# Reading a nanobody interface on a LytTR family regulator

The target, a LytTR family transcriptional regulator from Pinibacter (possibly a single domain of it): MKSYFFVRHNSMMHKVNFSEIVFIEGCRNYVKIHTQVNMFMSLANMKDLEDVLPGDQFIRIHKSFIVNVDKINLLSKNEVCINKQQCFPVGETFRDKVDSFISSNLI

The starting nanobody: QVQLVESGGGLVQAGGSLRLSCAASGSPISIYDIGWYRQAPGKQRDFLAVIITDGNTLYADSVKGRFTISRDNAKNTAYLQMNSLKVEDTAVYYCAAERGRFRPKYYWGQGTQVTVSS

Predicted structure:
């Protein structure tokens, strides 16, 4: 499995390591890939990204959000949080997946 | 609460150029991601380009190198410069403003017709 992909930026391709990604935000026709220091845009859609990203490192929690599990610090009722200021709602159709993730990792 | 009005459409010969404007009112354009879209009769609305709040841009492959999105925050206006126009570019062109991460709101203009004749 690869640990990176390339995204286009102007006339160049930028390498994005999966470990650098904090979360991915879906827009109507493009996505925003957020790292700790940068944001990259891509024409990819959320489903294609969900299929490309390692399933043990990333979880899709909403039609508009994929989160790096290594960056999650808090889980609360219906939310997944990177920190107290960055929480993302869990979408209704993603609830079973998130519940399975929680139960598999809870001690 | 932003209102958007597109202008600058019209009839142009193939190979020609046209500059579309998207005038915003009610809010500063600088706080939105601004996109351009088009819709030909009987087709779905196609994404063309977006400029986000930090100034980064993204283009659809079909228009990359021919179209340039920009904005002028002082004039509260976004632009689409269209060069090397083809008959296939004939469509109604729309601008849209997007804001909000968890509950994104999209604000659309009424559209402006662009017709490219051979």
């Amino acid at each position: 499995m690869k640990s990176y992909f390339f995204v286009r930026h102007n006339s160049m391709m930028h390498k994005v390591n999966f470990s650098e990604i904090v979360f991915i935000e879906g827009c109507r026709n493009y996505v925003k890939i957020h790292t700790q220091v940068n944001m990259f845009m891509s024409l990819a859609n959320m489903k294609d990204l969900e299929d490309v990203l390692p399933g043990d490192q990333f979880i899709r929690i909403h039609k508009s959000f994929i989160v790096n599990v290594d960056k999650i610090n808090l889980l609360s009722k219906n939310e997944v949080c990177i920190n107290k200021q960055q929480c993302f709602p869990v979408g209704e159709t993603f609830r079973d997946k998130v519940d399975s993730f929680i139960s598999s990792n809870l001690i | 609460q932003v209102q958007l009005v597109e202008s600058g459409g019209g009839l142009v010969q193939a190979g020609g150029s046209l500059r579309l404007s998207c005038a915003a009112s009610g809010s500063p354009i600088s706080i939105y991601d601004i996109g351009w879209y088009r819709q030909a009769p009987g087709k779905q609305r196609d994404f063309l380009a977006v400029i986000i709040t930090d100034g980064n841009t993204l283009y659809a492959d079909s228009v990359k190198g021919r179209f340039t999105i920009s904005r002028d925050n002082a004039k509260n206006t976004a632009y689409l410069q269209m060069n090397s126009l083809k008959v296939e570019d004939t469509a109604v062109y729309y601008c849209a403003a997007e804001r909000g991460r968890f509950r994104p709101k999209y604000y659309w203009g009424q559209g402006t017709q662009v017709t490219v004749s051979s």

The site on the target combines strand residues H9, E25, K32, M39 to S42, F65, C87 and P89 with loop residues C27 to Y30, L43 and S64. Numbering is sequential along each chain, with no antibody scheme applied. Below, target residues are always marked as such, and all others belong to the nanobody.

Structures and outcomes alike are computed rather than measured, with each effect drawn from a comparison of predicted interfaces. Each variant is built on and compared with the working design, meaning the best one so far.

## CDR3 and CDR2 contacts

If R101G + F102V were made, would binding suffer? No, it is predicted to improve. In CDR3, R101 rests against target E25 and F65, which glycine only grazes. F102 covers target F65, C87, F88 and P89, while valine keeps just F65 and P89 of that patch. Framework F47 also leaves target Y30. Lost contacts do not explain a gain, though smaller residues may let the loop settle more easily. Both mutations enter the working design.

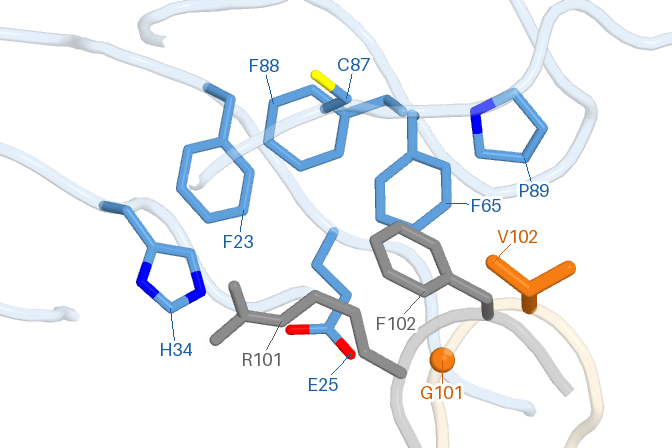
R101G + F102V beside target E25, F65 and P89, with old side chains gray, new ones orange and target residues blue. Here and below, any dashes link polar atoms that lie close in one sampled model; a bond that most other predictions lack is treated as absent in the text.

Is the nanobody a worse binder after N56Q + P104F + Y106T? No, it is expected to bind about the same. The longer Q56 in CDR2 reaches a hydrogen bond to the target M39 backbone. Target R28 loses the ring of Y106 but gains those of F104 and framework Y37. Gains and losses may cancel, and the working design stays.

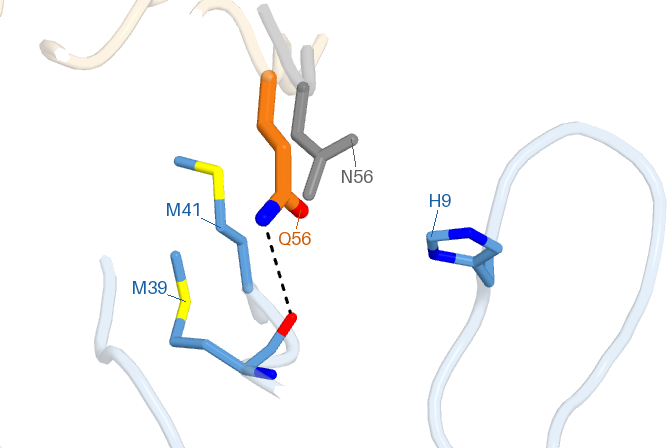
N56Q near target H9, M39 and M41.

Does I52V + N56Q + Y106D hurt or help? It helps predicted binding. In CDR2, I52 lies against target M39 and M41, whereas valine meets target Y30, K32 and M41. Q56 again bonds to the target M39 backbone, and it leans on target M41. D106 replaces aromatic packing with a salt bridge, a natural match for the positive target R28. All three are carried forward.

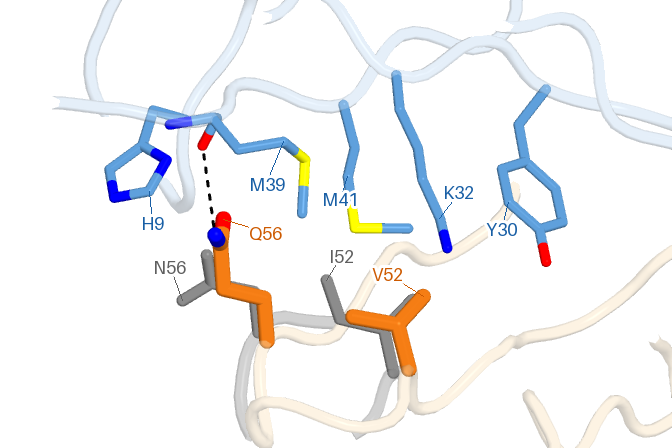
I52V + N56Q among target Y30, K32, M39 and M41.

## Around target Y30, K32 and F65

What's the verdict on D33L + Q56A? Unfavorable, with far weaker predicted binding. D33 in CDR1 hydrogen-bonds to target Y30 and forms a salt bridge with target K32, while Q56 holds the target M39 backbone. Neither new side chain can make such bonds. That may explain the drop, but the variant cannot be placed reliably on the target, so its contacts are unknown.

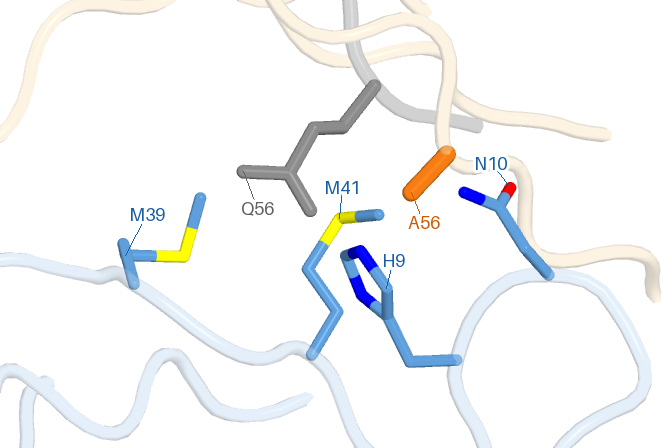
Q56A with target H9, M39 and M41.

Would binding suffer with L58I + E98N? No, it holds steady in the prediction. Isoleucine keeps leucine's contacts with target M41, S42 and L43 but not target Y30. In CDR3, the shorter N98 gives up glutamate's hydrogen bond to that same tyrosine. Both contacts seem dispensable here, and neither mutation is kept.

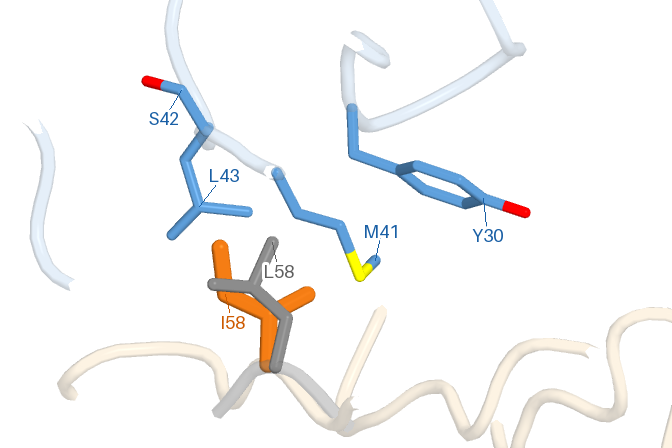
L58I beside target Y30, M41, S42 and L43.

Does G101K + V102F make a worse binder than the working design? Yes, modelled binding is weaker. Lysine, like glycine, only brushes target E25 and F65, and it forms no salt bridge. Phenylalanine adds target F88 to valine's contacts. Extra bulk may sit awkwardly in this loop, though the contacts show no clear cause.

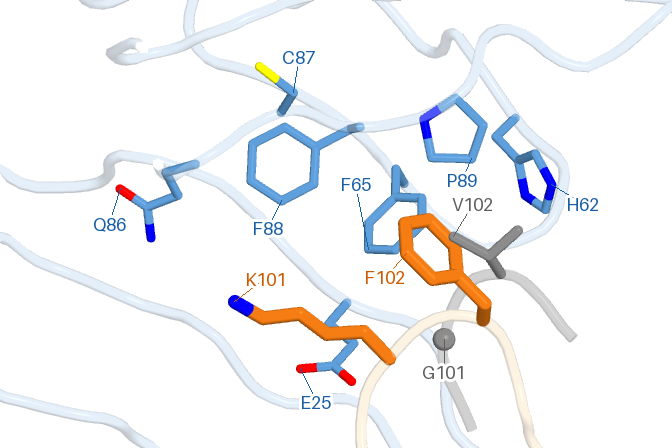
G101K + V102F near target E25, F65, F88 and P89.

Does D33E + Q56I + K105E help or hurt? It is predicted to hurt. E33 preserves aspartate's bonds to target Y30 and K32, and position 105 has no stable contact either way. I56 still touches target M41, but its side chain cannot bond to the target M39 backbone, and L58 loses target S42. The missing hydrogen bond is a plausible cause, although it is not isolated.

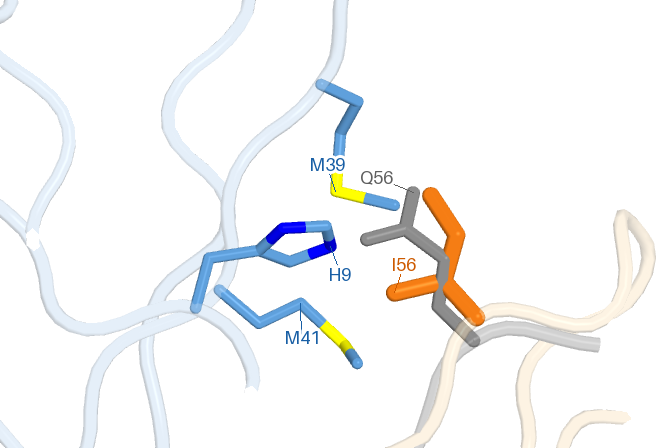
Q56I beside target H9, M39 and M41.

What's the verdict on I31D + P104F + D106T? Neutral, with computed binding about unchanged. Position 31 in CDR1 has no lasting contact before or after, and F104 merely skims target G26 where proline had no partner. Threonine gives up the salt bridge to target R28, suggesting that this pairing is not essential. The working design stays.

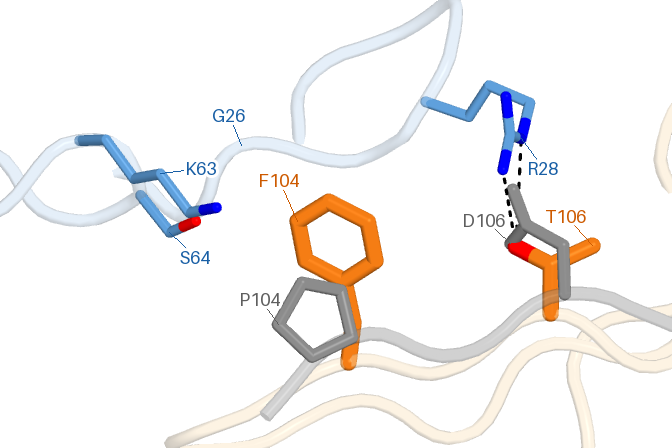
P104F + D106T near target G26 and R28.

If D33L + G101V + D106R were made, would binding suffer? Yes, it is expected to. Leucine loses the polar bonds to target Y30 and K32. R106 no longer engages target R28, whose charge it now shares, and Y37 loses its hydrogen bond to target N29. Several gains apparently fail to compensate: V101 meets target F23, F47 meets target Y30, and target M41 acquires packing from V50 and a backbone bond from Q56.

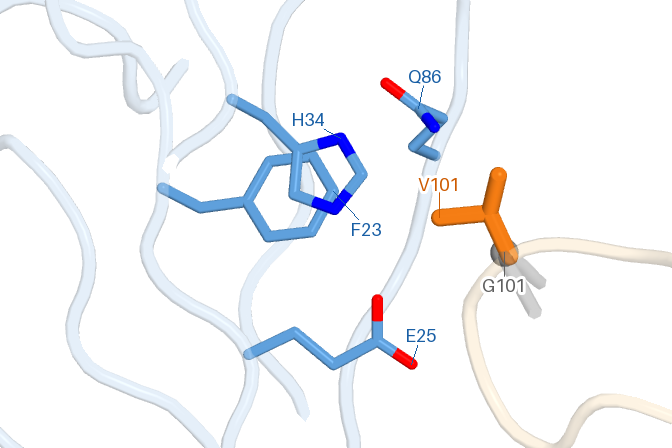
G101V near target F23 and E25, with the old binder laid onto the new pose.

Is the nanobody worse off after D33G + G101D? Yes, it is predicted to bind worse. Glycine at 33 abandons target Y30 and K32. D101 makes only glancing contact and brings a negative charge near target E25. Either the lost bonds or repulsion could be responsible.

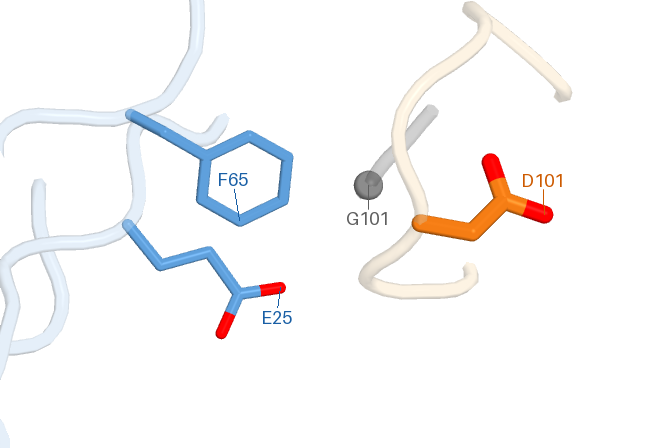
G101D beside target E25 and F65.

## The target M41 strand and the CDR3 loop

Does V52G + L58I hurt or help? It helps, according to the prediction. Glycine gives up valine's contacts with target Y30 and K32 and scarcely reaches target M41, while I58 keeps all of leucine's partners. Meanwhile V50 settles against target M41, and Q56 gains a hydrogen bond to that residue's backbone. Removing a side chain may let its neighbors fit the strand more closely. Both mutations join the working design.

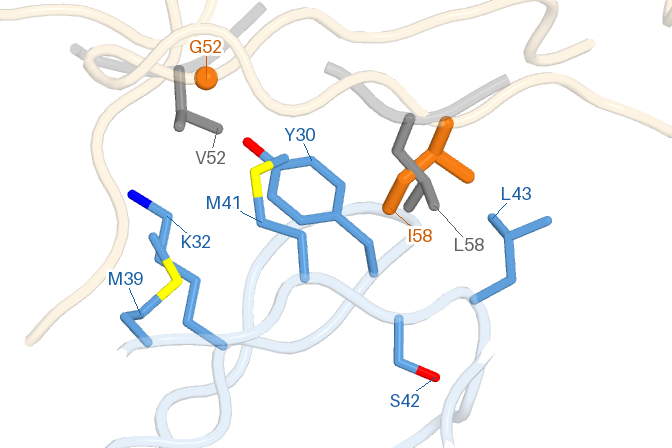
V52G + L58I among target Y30, K32, M41 and L43.

What's the verdict on P104F + D106T? Neutral, with predicted binding much the same. Unlike proline, F104 lies against target C27 and R28. However, T106 loses the salt bridge to target R28, and E98 loses its bond to target Y30. The exchange appears even and is not kept.

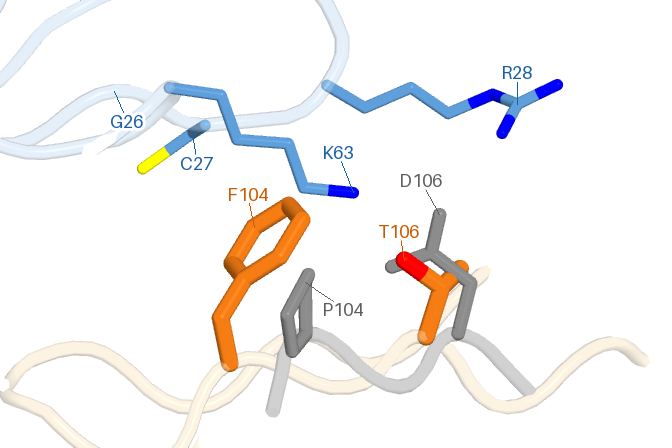
P104F + D106T beside target C27 and R28.

Would D33S + I58T + G101D weaken binding? Yes, the predicted loss is large. The original residues supply the salt bridge to target K32, hydrophobic contact with target Y30, M41 and L43, and a hydrogen bond from the G101 backbone to target E25. No trustworthy pose emerges for the variant, so lost charge pairing, reduced packing and repulsion remain only possibilities.

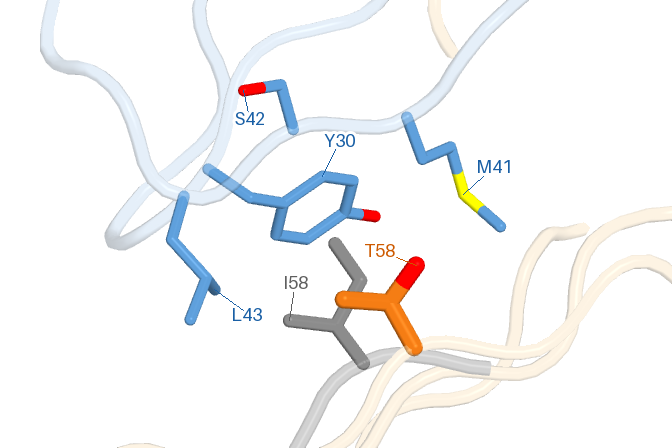
I58T with target Y30, M41, S42 and L43.

Is the binder poorer after D33N + G101M + V102M? Yes, far poorer in the prediction. Neutral N33 keeps the hydrogen bond to target Y30 but loses the salt bridge to target K32. M101 trades the backbone bond to target E25 for contact with target S64. M102 keeps target F65 and shifts from target P89 to F88. The charge at 33 may matter, but the CDR3 mutations could share the blame.

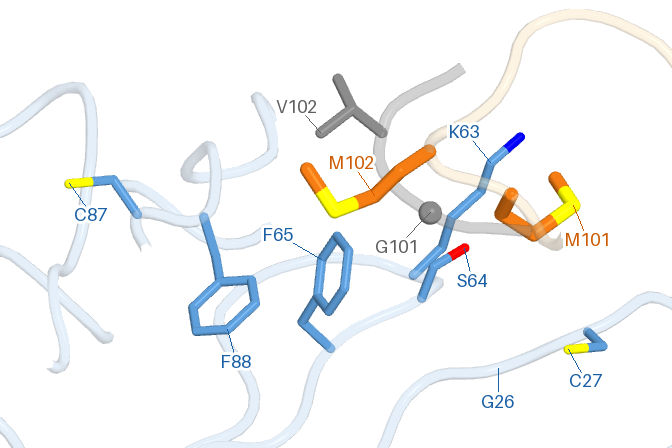
G101M + V102M near target S64, F65 and F88.

Does I58L + G100N + P104F hurt or help? It helps modelled binding. Leucine has the same partners as isoleucine. N100 grazes target E25, as glycine does, and also target K32, while F104 makes faint contact with target S64. Such small differences do not explain the gain. All three mutations are carried forward.

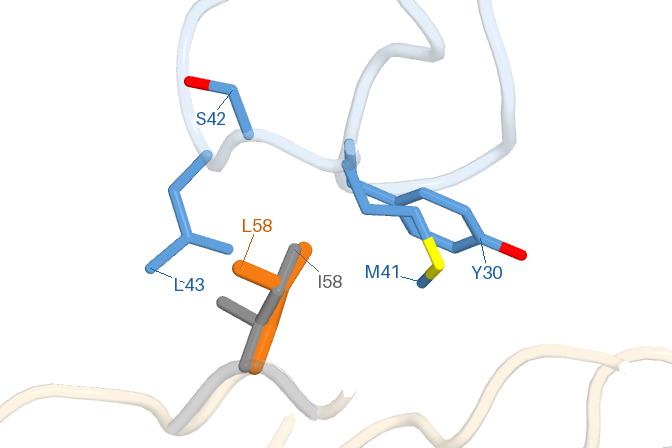
I58L beside target Y30, M41, S42 and L43.

## CDR2 and the target R28 loop

What's the verdict on G52M + Q56T? Strongly unfavorable for predicted binding. In the working design, Q56 rests on target H9 and M41 and bonds to the backbone of target M39 and M41. Threonine may be too short to do this, and methionine may crowd the strand. The variant's pose is too uncertain to confirm either idea.

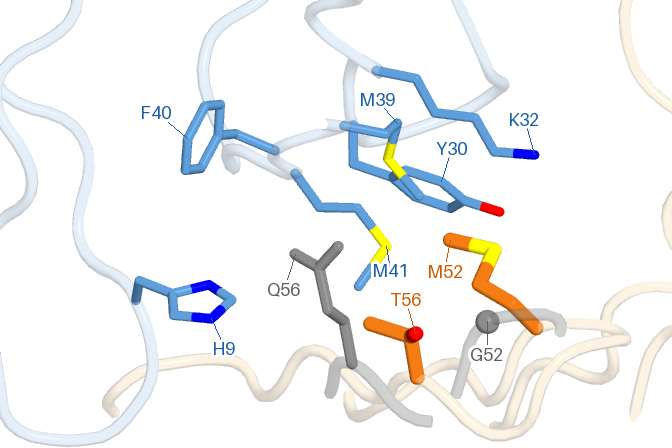
G52M + Q56T with target H9, Y30, M39 and M41.

If P28S + G52V + D106A were made, would binding suffer? Yes, it is predicted to fall sharply. Nanobody position 28 makes no stable contact either way. Valine regains target Y30, K32 and M41, but V50's packing and Q56's backbone bond at target M41 disappear, as does D33's packing against target Y30. A106 releases target R28, which F104 now contacts. Since other variants tolerate losing that salt bridge, bulk at 52 is the likelier cause.

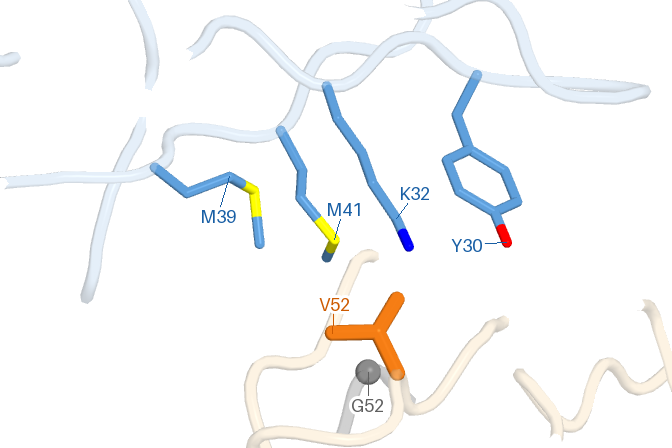
G52V among target Y30, K32, M39 and M41.

Is the nanobody a worse binder after N100G + D106T? No, it is expected to bind about equally. Position 100 only skims the surface around target E25 in either form. Threonine replaces the salt bridge to target R28 with a hydrogen bond, and F104 moves against that arginine, perhaps making up the difference. The working design stays.

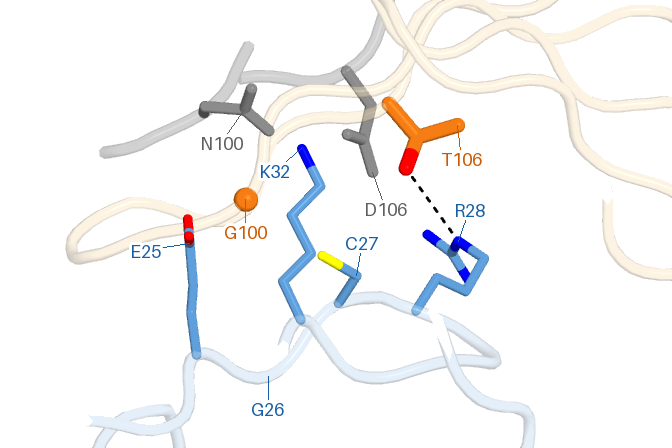
N100G + D106T near target E25, R28 and K32.

## The whole interface

The best design overall carries I52G + N56Q + G100N + R101G + F102V + P104F + Y106D relative to the start. It is predicted to bind far better, with a confidently modelled interface.

Its sequence: QVQLVESGGGLVQAGGSLRLSCAASGSPISIYDIGWYRQAPGKQRDFLAVIGTDGQTLYADSVKGRFTISRDNAKNTAYLQMNSLKVEDTAVYYCAAERNGVRFKDYWGQGTQVTVSS

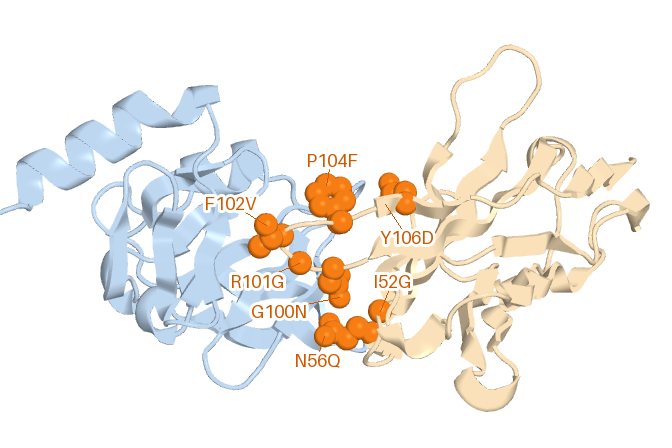
The final complex, with the target pale blue, the binder pale orange and side chains that differ from the start as orange spheres.

Because mutations come in groups, preferences at single positions are inferences. The predictions favor aspartate at 33, paired with target K32 and Y30. Every variant that replaces it fares worse, even with glutamate.

Along the target M39 to L43 stretch, they favor glutamine at 56 for backbone hydrogen bonds and hydrophobic leucine or isoleucine at 58. Glycine at 52 appears to leave room for V50 and Q56 to engage target M41.

In CDR3, they favor glycine at 101, whose backbone bonds to target E25, and compact valine at 102 against target P89. N100 and F104 accompany a gain but have no clear individual role. Target R28 accepts aspartate at 106, or threonine when F104 is present, while framework Y37, F47 and W108 supply aromatic contacts around target R28 and N29.

The predictions argue against removing the charge at 33, giving up Q56's hydrogen bonds, or adding bulk at 52 and 101. On this surface, a few well-placed polar bonds and room for the loops appear to count for more than large side chains.